Interviewer: The target is molybdopterin-guanine dinucleotide biosynthesis protein A from Chloroflexales, possibly a single domain of it: MFARVQSVEPSDGQRVRVVFTTGEEREIDLSPYIATGPIFALVRTDPAFFRTVFVDGGTVAWPNGADIDPDVLYHGRTPPWAEATLYTEESRSR

The starting binder is a nanobody: QVQLVETGGGLVQAGGSLRLSCAASGSTSSIYFMGWFRQAPGKEREFVATIYWSDGTPYYADSVKGRFTISRDNGKNMVYLQMHSLKPEDTAIYYCAAGVRGSRGSPGSKRYWGQGTQVTVSS

Where do they meet?

Designer: Around the target's Phe49, Thr52, the Phe54 to Asp56 strand and the loop at Pro63 and Asn64. Numbering is sequential along each chain, with no antibody scheme. All structures and binding outcomes here are computed from models rather than measured.

Interviewer: We begin in the binder's CDR1, where Phe33 rests against target Phe54 and Pro63. What does Phe33Tyr do?

Designer: It comes out far behind the starting design in the prediction, with no reliable pose. The added hydroxyl may not suit this nonpolar spot.

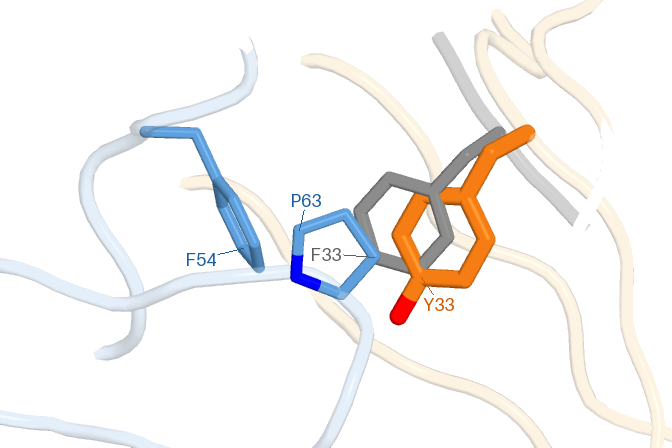
Phe33Tyr beside target Phe54 and Pro63, with the old side chain gray, the new one orange and target residues blue. Throughout, dashed lines are the polar contacts of just the one model drawn; the text goes by what most predictions agree on, which may be fewer bonds.

Interviewer: And Phe33Met, against those same two residues?

Designer: Far behind too, and the model cannot place it confidently. Methionine is nonpolar but flexible, so the position probably needs phenylalanine's flat, unadorned ring.

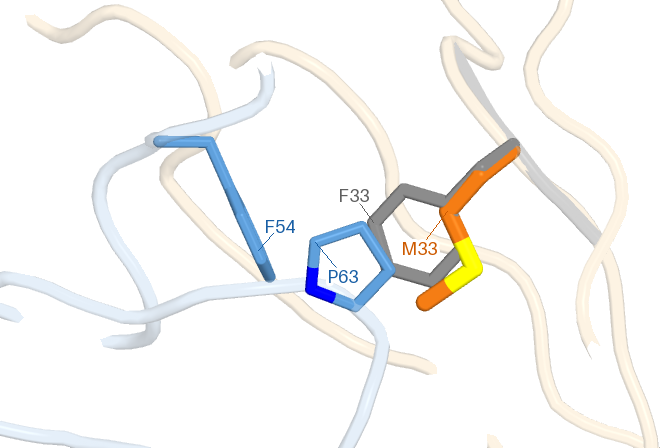
Phe33Met, models superimposed, with target Phe54 and Pro63.

Interviewer: In CDR2, binder Tyr59 touches target Leu42 and Phe49. How does Tyr59Phe fare?

Designer: The prediction puts it ahead, making it the running best. The ring now meets target Ala48, Phe49 and Thr52, and binder Arg101 gains a salt bridge to target Glu9. Shedding the hydroxyl may let the ring settle onto this largely nonpolar helical patch.

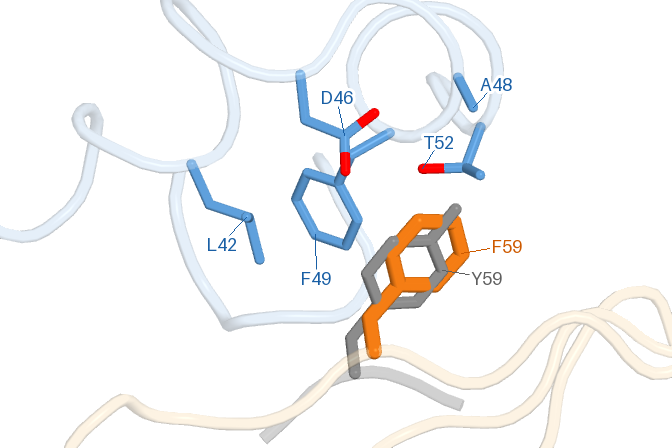
Tyr59Phe with target Leu42, Ala48, Phe49 and Thr52.

Interviewer: Ser109, in the binder's CDR3, hydrogen-bonds to the backbone of target Val55 and Gly57. What about Ser109Tyr?

Designer: That falls far behind the running best, without a dependable pose. A large ring probably crowds the place where the two backbones meet.

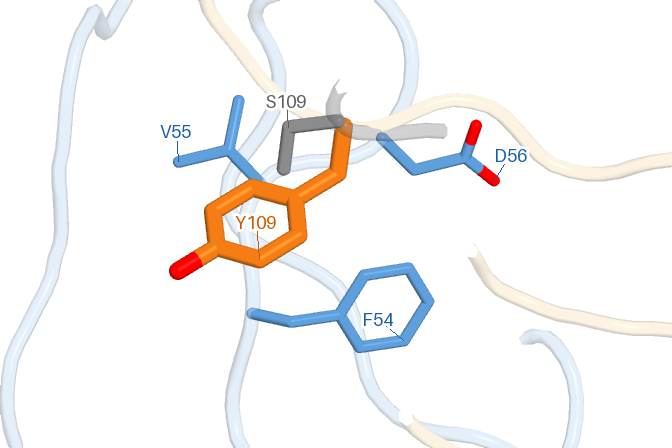
Ser109Tyr with target Phe54, Val55 and Asp56.

Interviewer: Next is Arg111His, also in CDR3. What does the arginine touch?

Designer: It lies against target Phe54 and Pro63, holds Asp56 through a salt bridge and a backbone hydrogen bond, and bonds to the backbone of Trp62 and Pro63. The mutation comes out far behind in the prediction. The binder adopts another pose, with histidine on target Ile39. Shorter and mostly uncharged, histidine presumably cannot sustain that network.

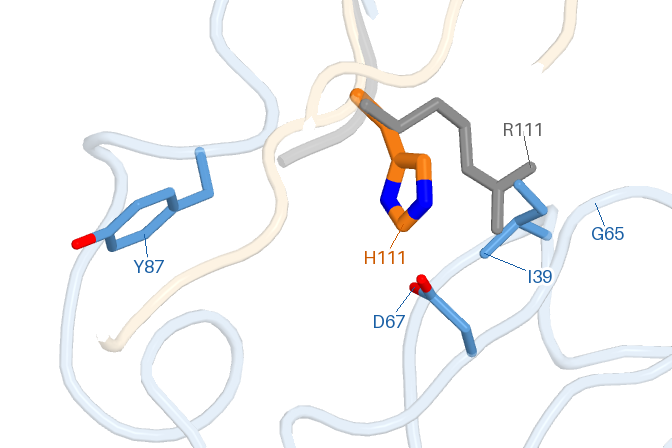
Arg111His, models superimposed, with target Ile39, Gly65, Asp67 and Tyr87.

Interviewer: The binder's Tyr52, in CDR2, leans on the target's Thr52. What happens with Tyr52Ile?

Designer: It comes out ahead and joins Phe59 in the running best. Isoleucine keeps that contact, while binder Arg101 loses its salt bridge. A compact aliphatic group may fit the threonine better, though the contacts alone don't explain the gain.

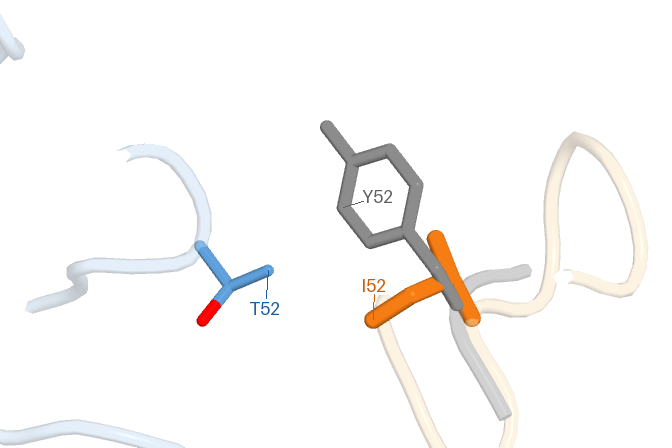
Tyr52Ile beside target Thr52.

Interviewer: Binder Phe59 covers target Ala48, Phe49 and Thr52. Where does Phe59Leu land?

Designer: Far behind in the prediction, with its placement uncertain. Since tyrosine and phenylalanine both dock, this patch seems to need the breadth of an aromatic ring.

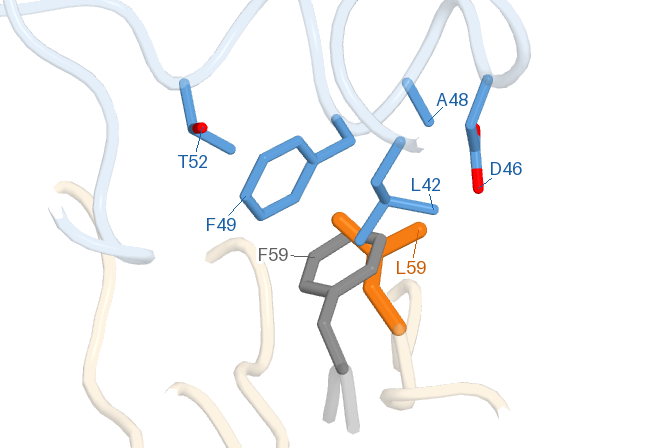
Phe59Leu with target Leu42, Ala48, Phe49 and Thr52.

Interviewer: And Ile52Leu, where the binder's isoleucine touches target Thr52?

Designer: The two come out level, so isoleucine stays. Leucine makes the same contact, suggesting that the branching pattern matters little.

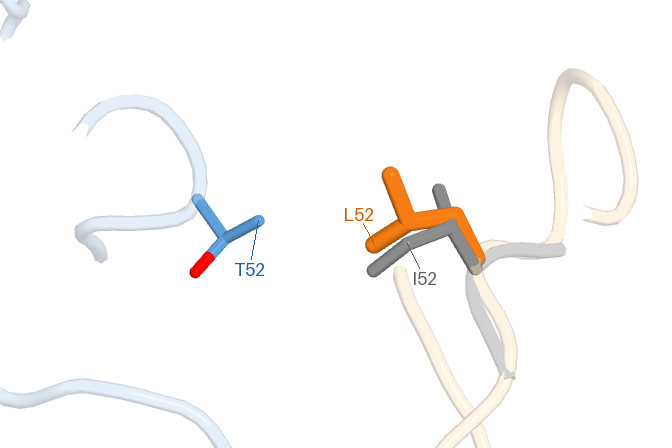
Ile52Leu beside target Thr52.

Interviewer: Binder Ser106, in CDR3, only grazes target Gln6. What does Ser106Asp bring?

Designer: No real change in the prediction, and it isn't kept. Aspartate also just brushes Gln6, so its charge probably stays in solvent.

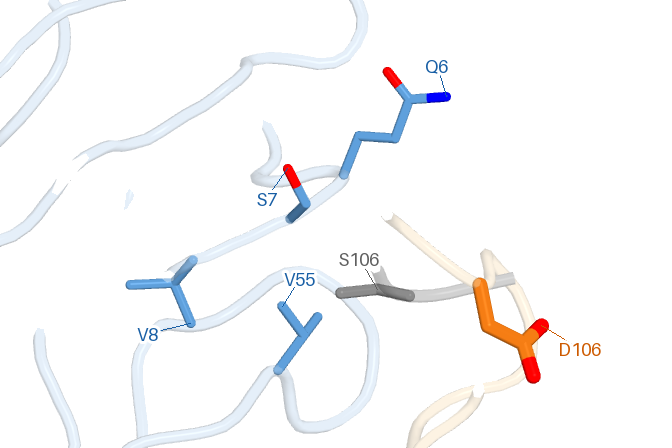
Ser106Asp with target Gln6, Ser7, Val8 and Val55.

Interviewer: In CDR1, binder Tyr32 contacts target Thr52 and Phe54 and hydrogen-bonds to that threonine's backbone. How does Tyr32Leu do?

Designer: Ahead in the prediction, so the running best now carries Leu32, Ile52 and Phe59. Leucine touches only target Phe54, and the hydrogen bond is gone. Fewer contacts don't explain a gain, but perhaps leucine fits that ring well and the bond was worth little.

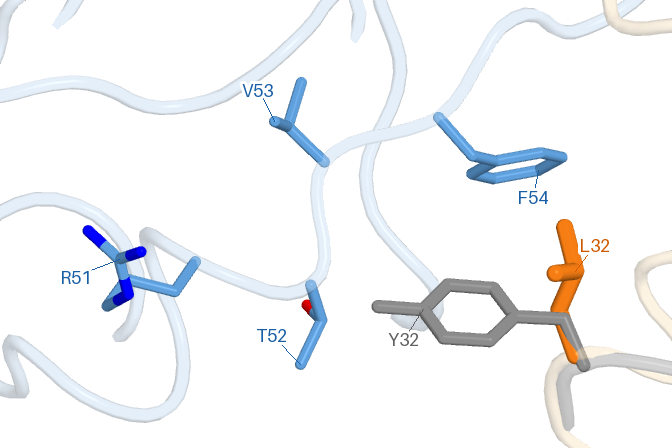
Tyr32Leu with target Arg51, Thr52, Val53 and Phe54.

Interviewer: Binder Ser106 now skims target Gln6 and Val55. What about Ser106Ala?

Designer: It finishes even with the running best, which stands. Alanine rests on target Gln6, and binder Phe47 picks up target Pro63, with no evident benefit. The serine hydroxyl looks dispensable.

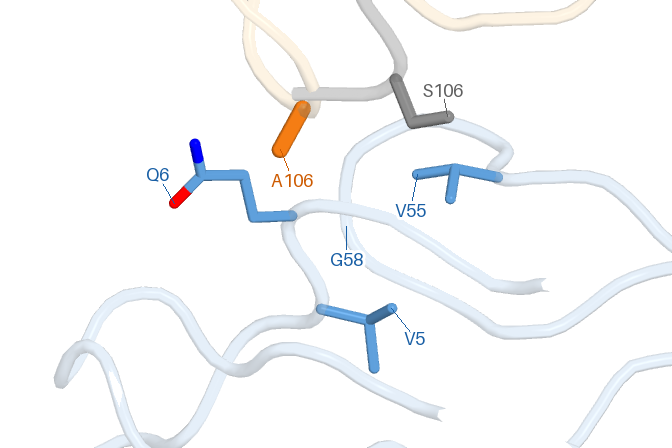
Ser106Ala, models superimposed, with target Val5, Gln6 and Val55.

Interviewer: Binder Arg111 still engages target Phe54, Asp56, Trp62 and Pro63. What does the model make of Arg111Asn?

Designer: It trails far behind and finds no convincing pose. Asparagine can donate hydrogen bonds, but like histidine it lacks arginine's reach and dependable charge, both probably needed here.

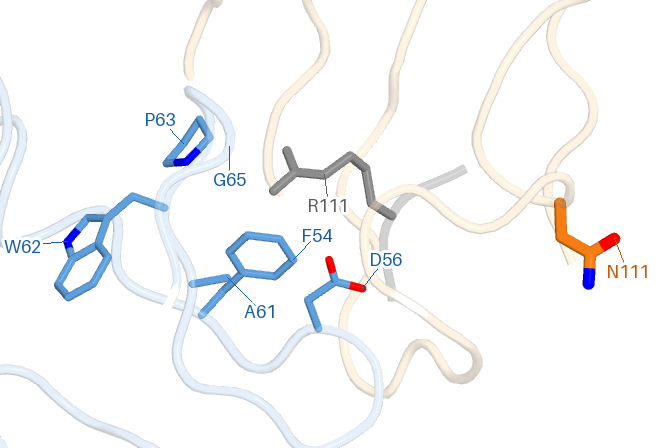
Arg111Asn, models superimposed, with target Phe54, Asp56, Trp62 and Pro63.

Interviewer: Binder Ser109 sits against target Val55 and pairs backbones with Gly57. How about Ser109Asp?

Designer: Neither ahead nor behind, so serine remains. Aspartate preserves both contacts, while binder Lys110 gains a backbone bond to target Val55 and binder Phe47 reaches target Pro63. Apparently a short side chain fits even when negatively charged.

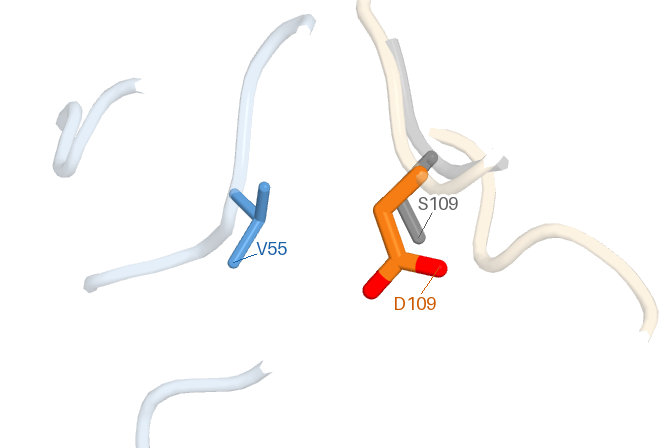
Ser109Asp beside target Val55.

Interviewer: What if Ser106Gly removes the binder side chain that brushes target Gln6 and Val55?

Designer: The prediction is level, and the running best holds. Glycine forms a backbone hydrogen bond with target Gln6, yet with aspartate and alanine also neutral in effect, this position seems peripheral.

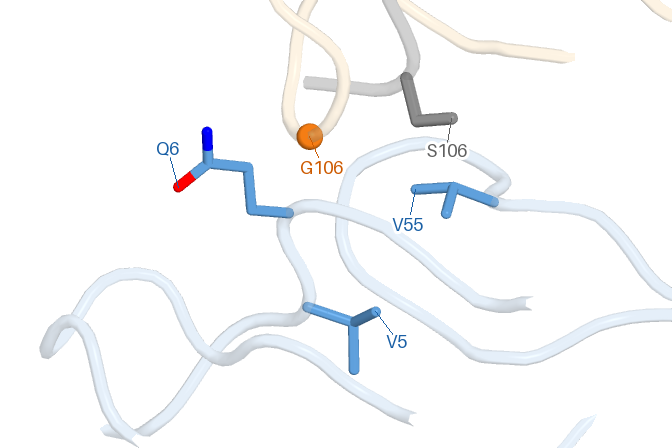
Ser106Gly, models superimposed, with target Val5, Gln6 and Val55.

Interviewer: And Ser109Arg, at the binder's contact with target Val55 and Gly57?

Designer: That mutation comes out far behind, with no trustworthy pose. Serine and aspartate are accommodated while tyrosine and arginine aren't, which points to a size limit.

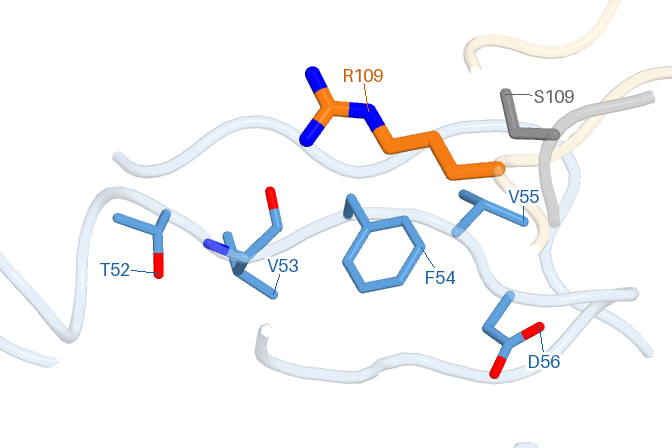
Ser109Arg, models superimposed, with the target stretch from Thr52 to Asp56.

Interviewer: Binder Thr50, in CDR2, presses on target Pro63. What follows from Thr50Glu?

Designer: The prediction leaves it far behind and unable to dock with confidence. A longer, charged side chain is probably costly to bury against proline.

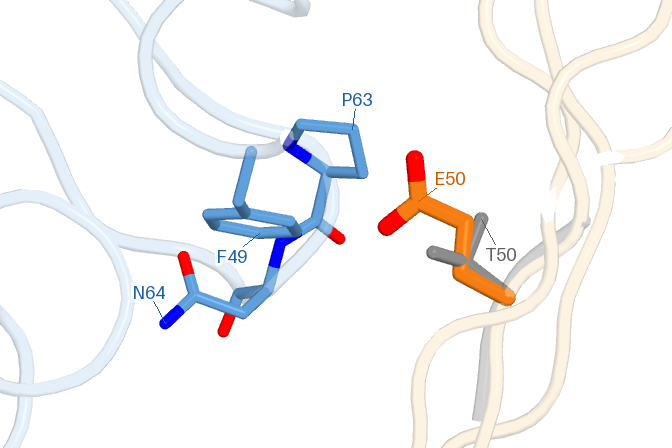
Thr50Glu, models superimposed, with target Phe49, Pro63 and Asn64.

Interviewer: Binder Lys110, in CDR3, makes only glancing contact with target Phe54 through Gly57. How does Lys110Met compare?

Designer: It ends up far behind in the prediction. Methionine skims target Phe54 and Val55, and binder Phe59 gains target Leu42. However, binder Ser109 and Arg111 lose their backbone bonds to target Gly57 and Asp56, and binder Phe37 leaves target Gly65. Lysine may help hold the loop in position for its neighbors.

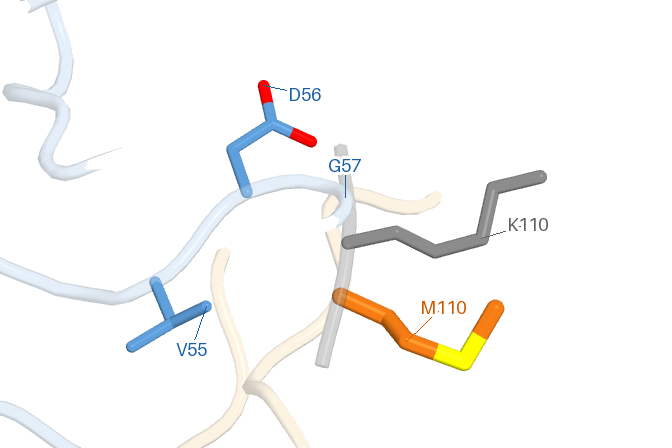
Lys110Met with target Val55, Asp56 and Gly57.

Interviewer: Which design is best overall?

Designer: The one carrying Tyr32Leu, Tyr52Ile and Tyr59Phe. It comes out far ahead of the start in the prediction, with a confidently modelled interface.

Its sequence is: QVQLVETGGGLVQAGGSLRLSCAASGSTSSILFMGWFRQAPGKEREFVATIIWSDGTPFYADSVKGRFTISRDNGKNMVYLQMHSLKPEDTAIYYCAAGVRGSRGSPGSKRYWGQGTQVTVSS

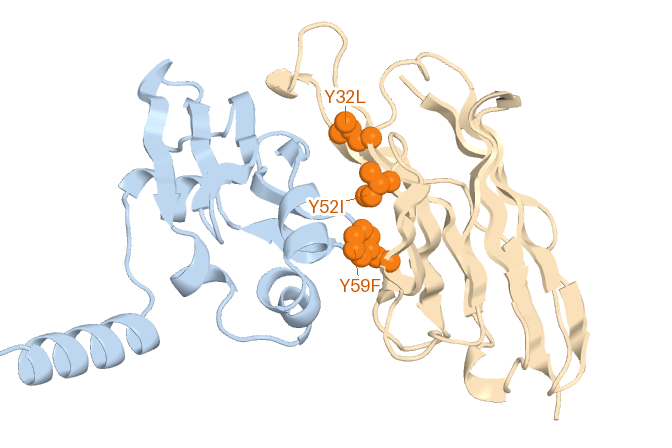
The final complex, with the target pale blue, the binder pale orange and the mutated side chains as orange spheres.

Interviewer: What does this target want from a binder?

Designer: The predictions favor phenylalanine at binder position 33, against target Phe54 and Pro63, and at 59, against target Ala48 and Phe49. They favor aliphatic side chains over tyrosine at the binder's 32 and 52: leucine on target Phe54, and isoleucine or leucine on target Thr52. Binder framework residues Phe37 and Phe47 cover target Asn64, though neither is varied.

In CDR3, they favor Arg111 to reach target Asp56 and the Trp62 and Pro63 backbone, Lys110 beside it, and a short residue at 109, where the backbone pairs with target Gly57. Binder position 106 tolerates each small residue tried.

On the binder, they argue against bulk at 109, glutamate replacing Thr50 near target Pro63, a hydroxyl on ring 33, losing the ring at 33 or 59, methionine at 110, and shorter substitutes for Arg111.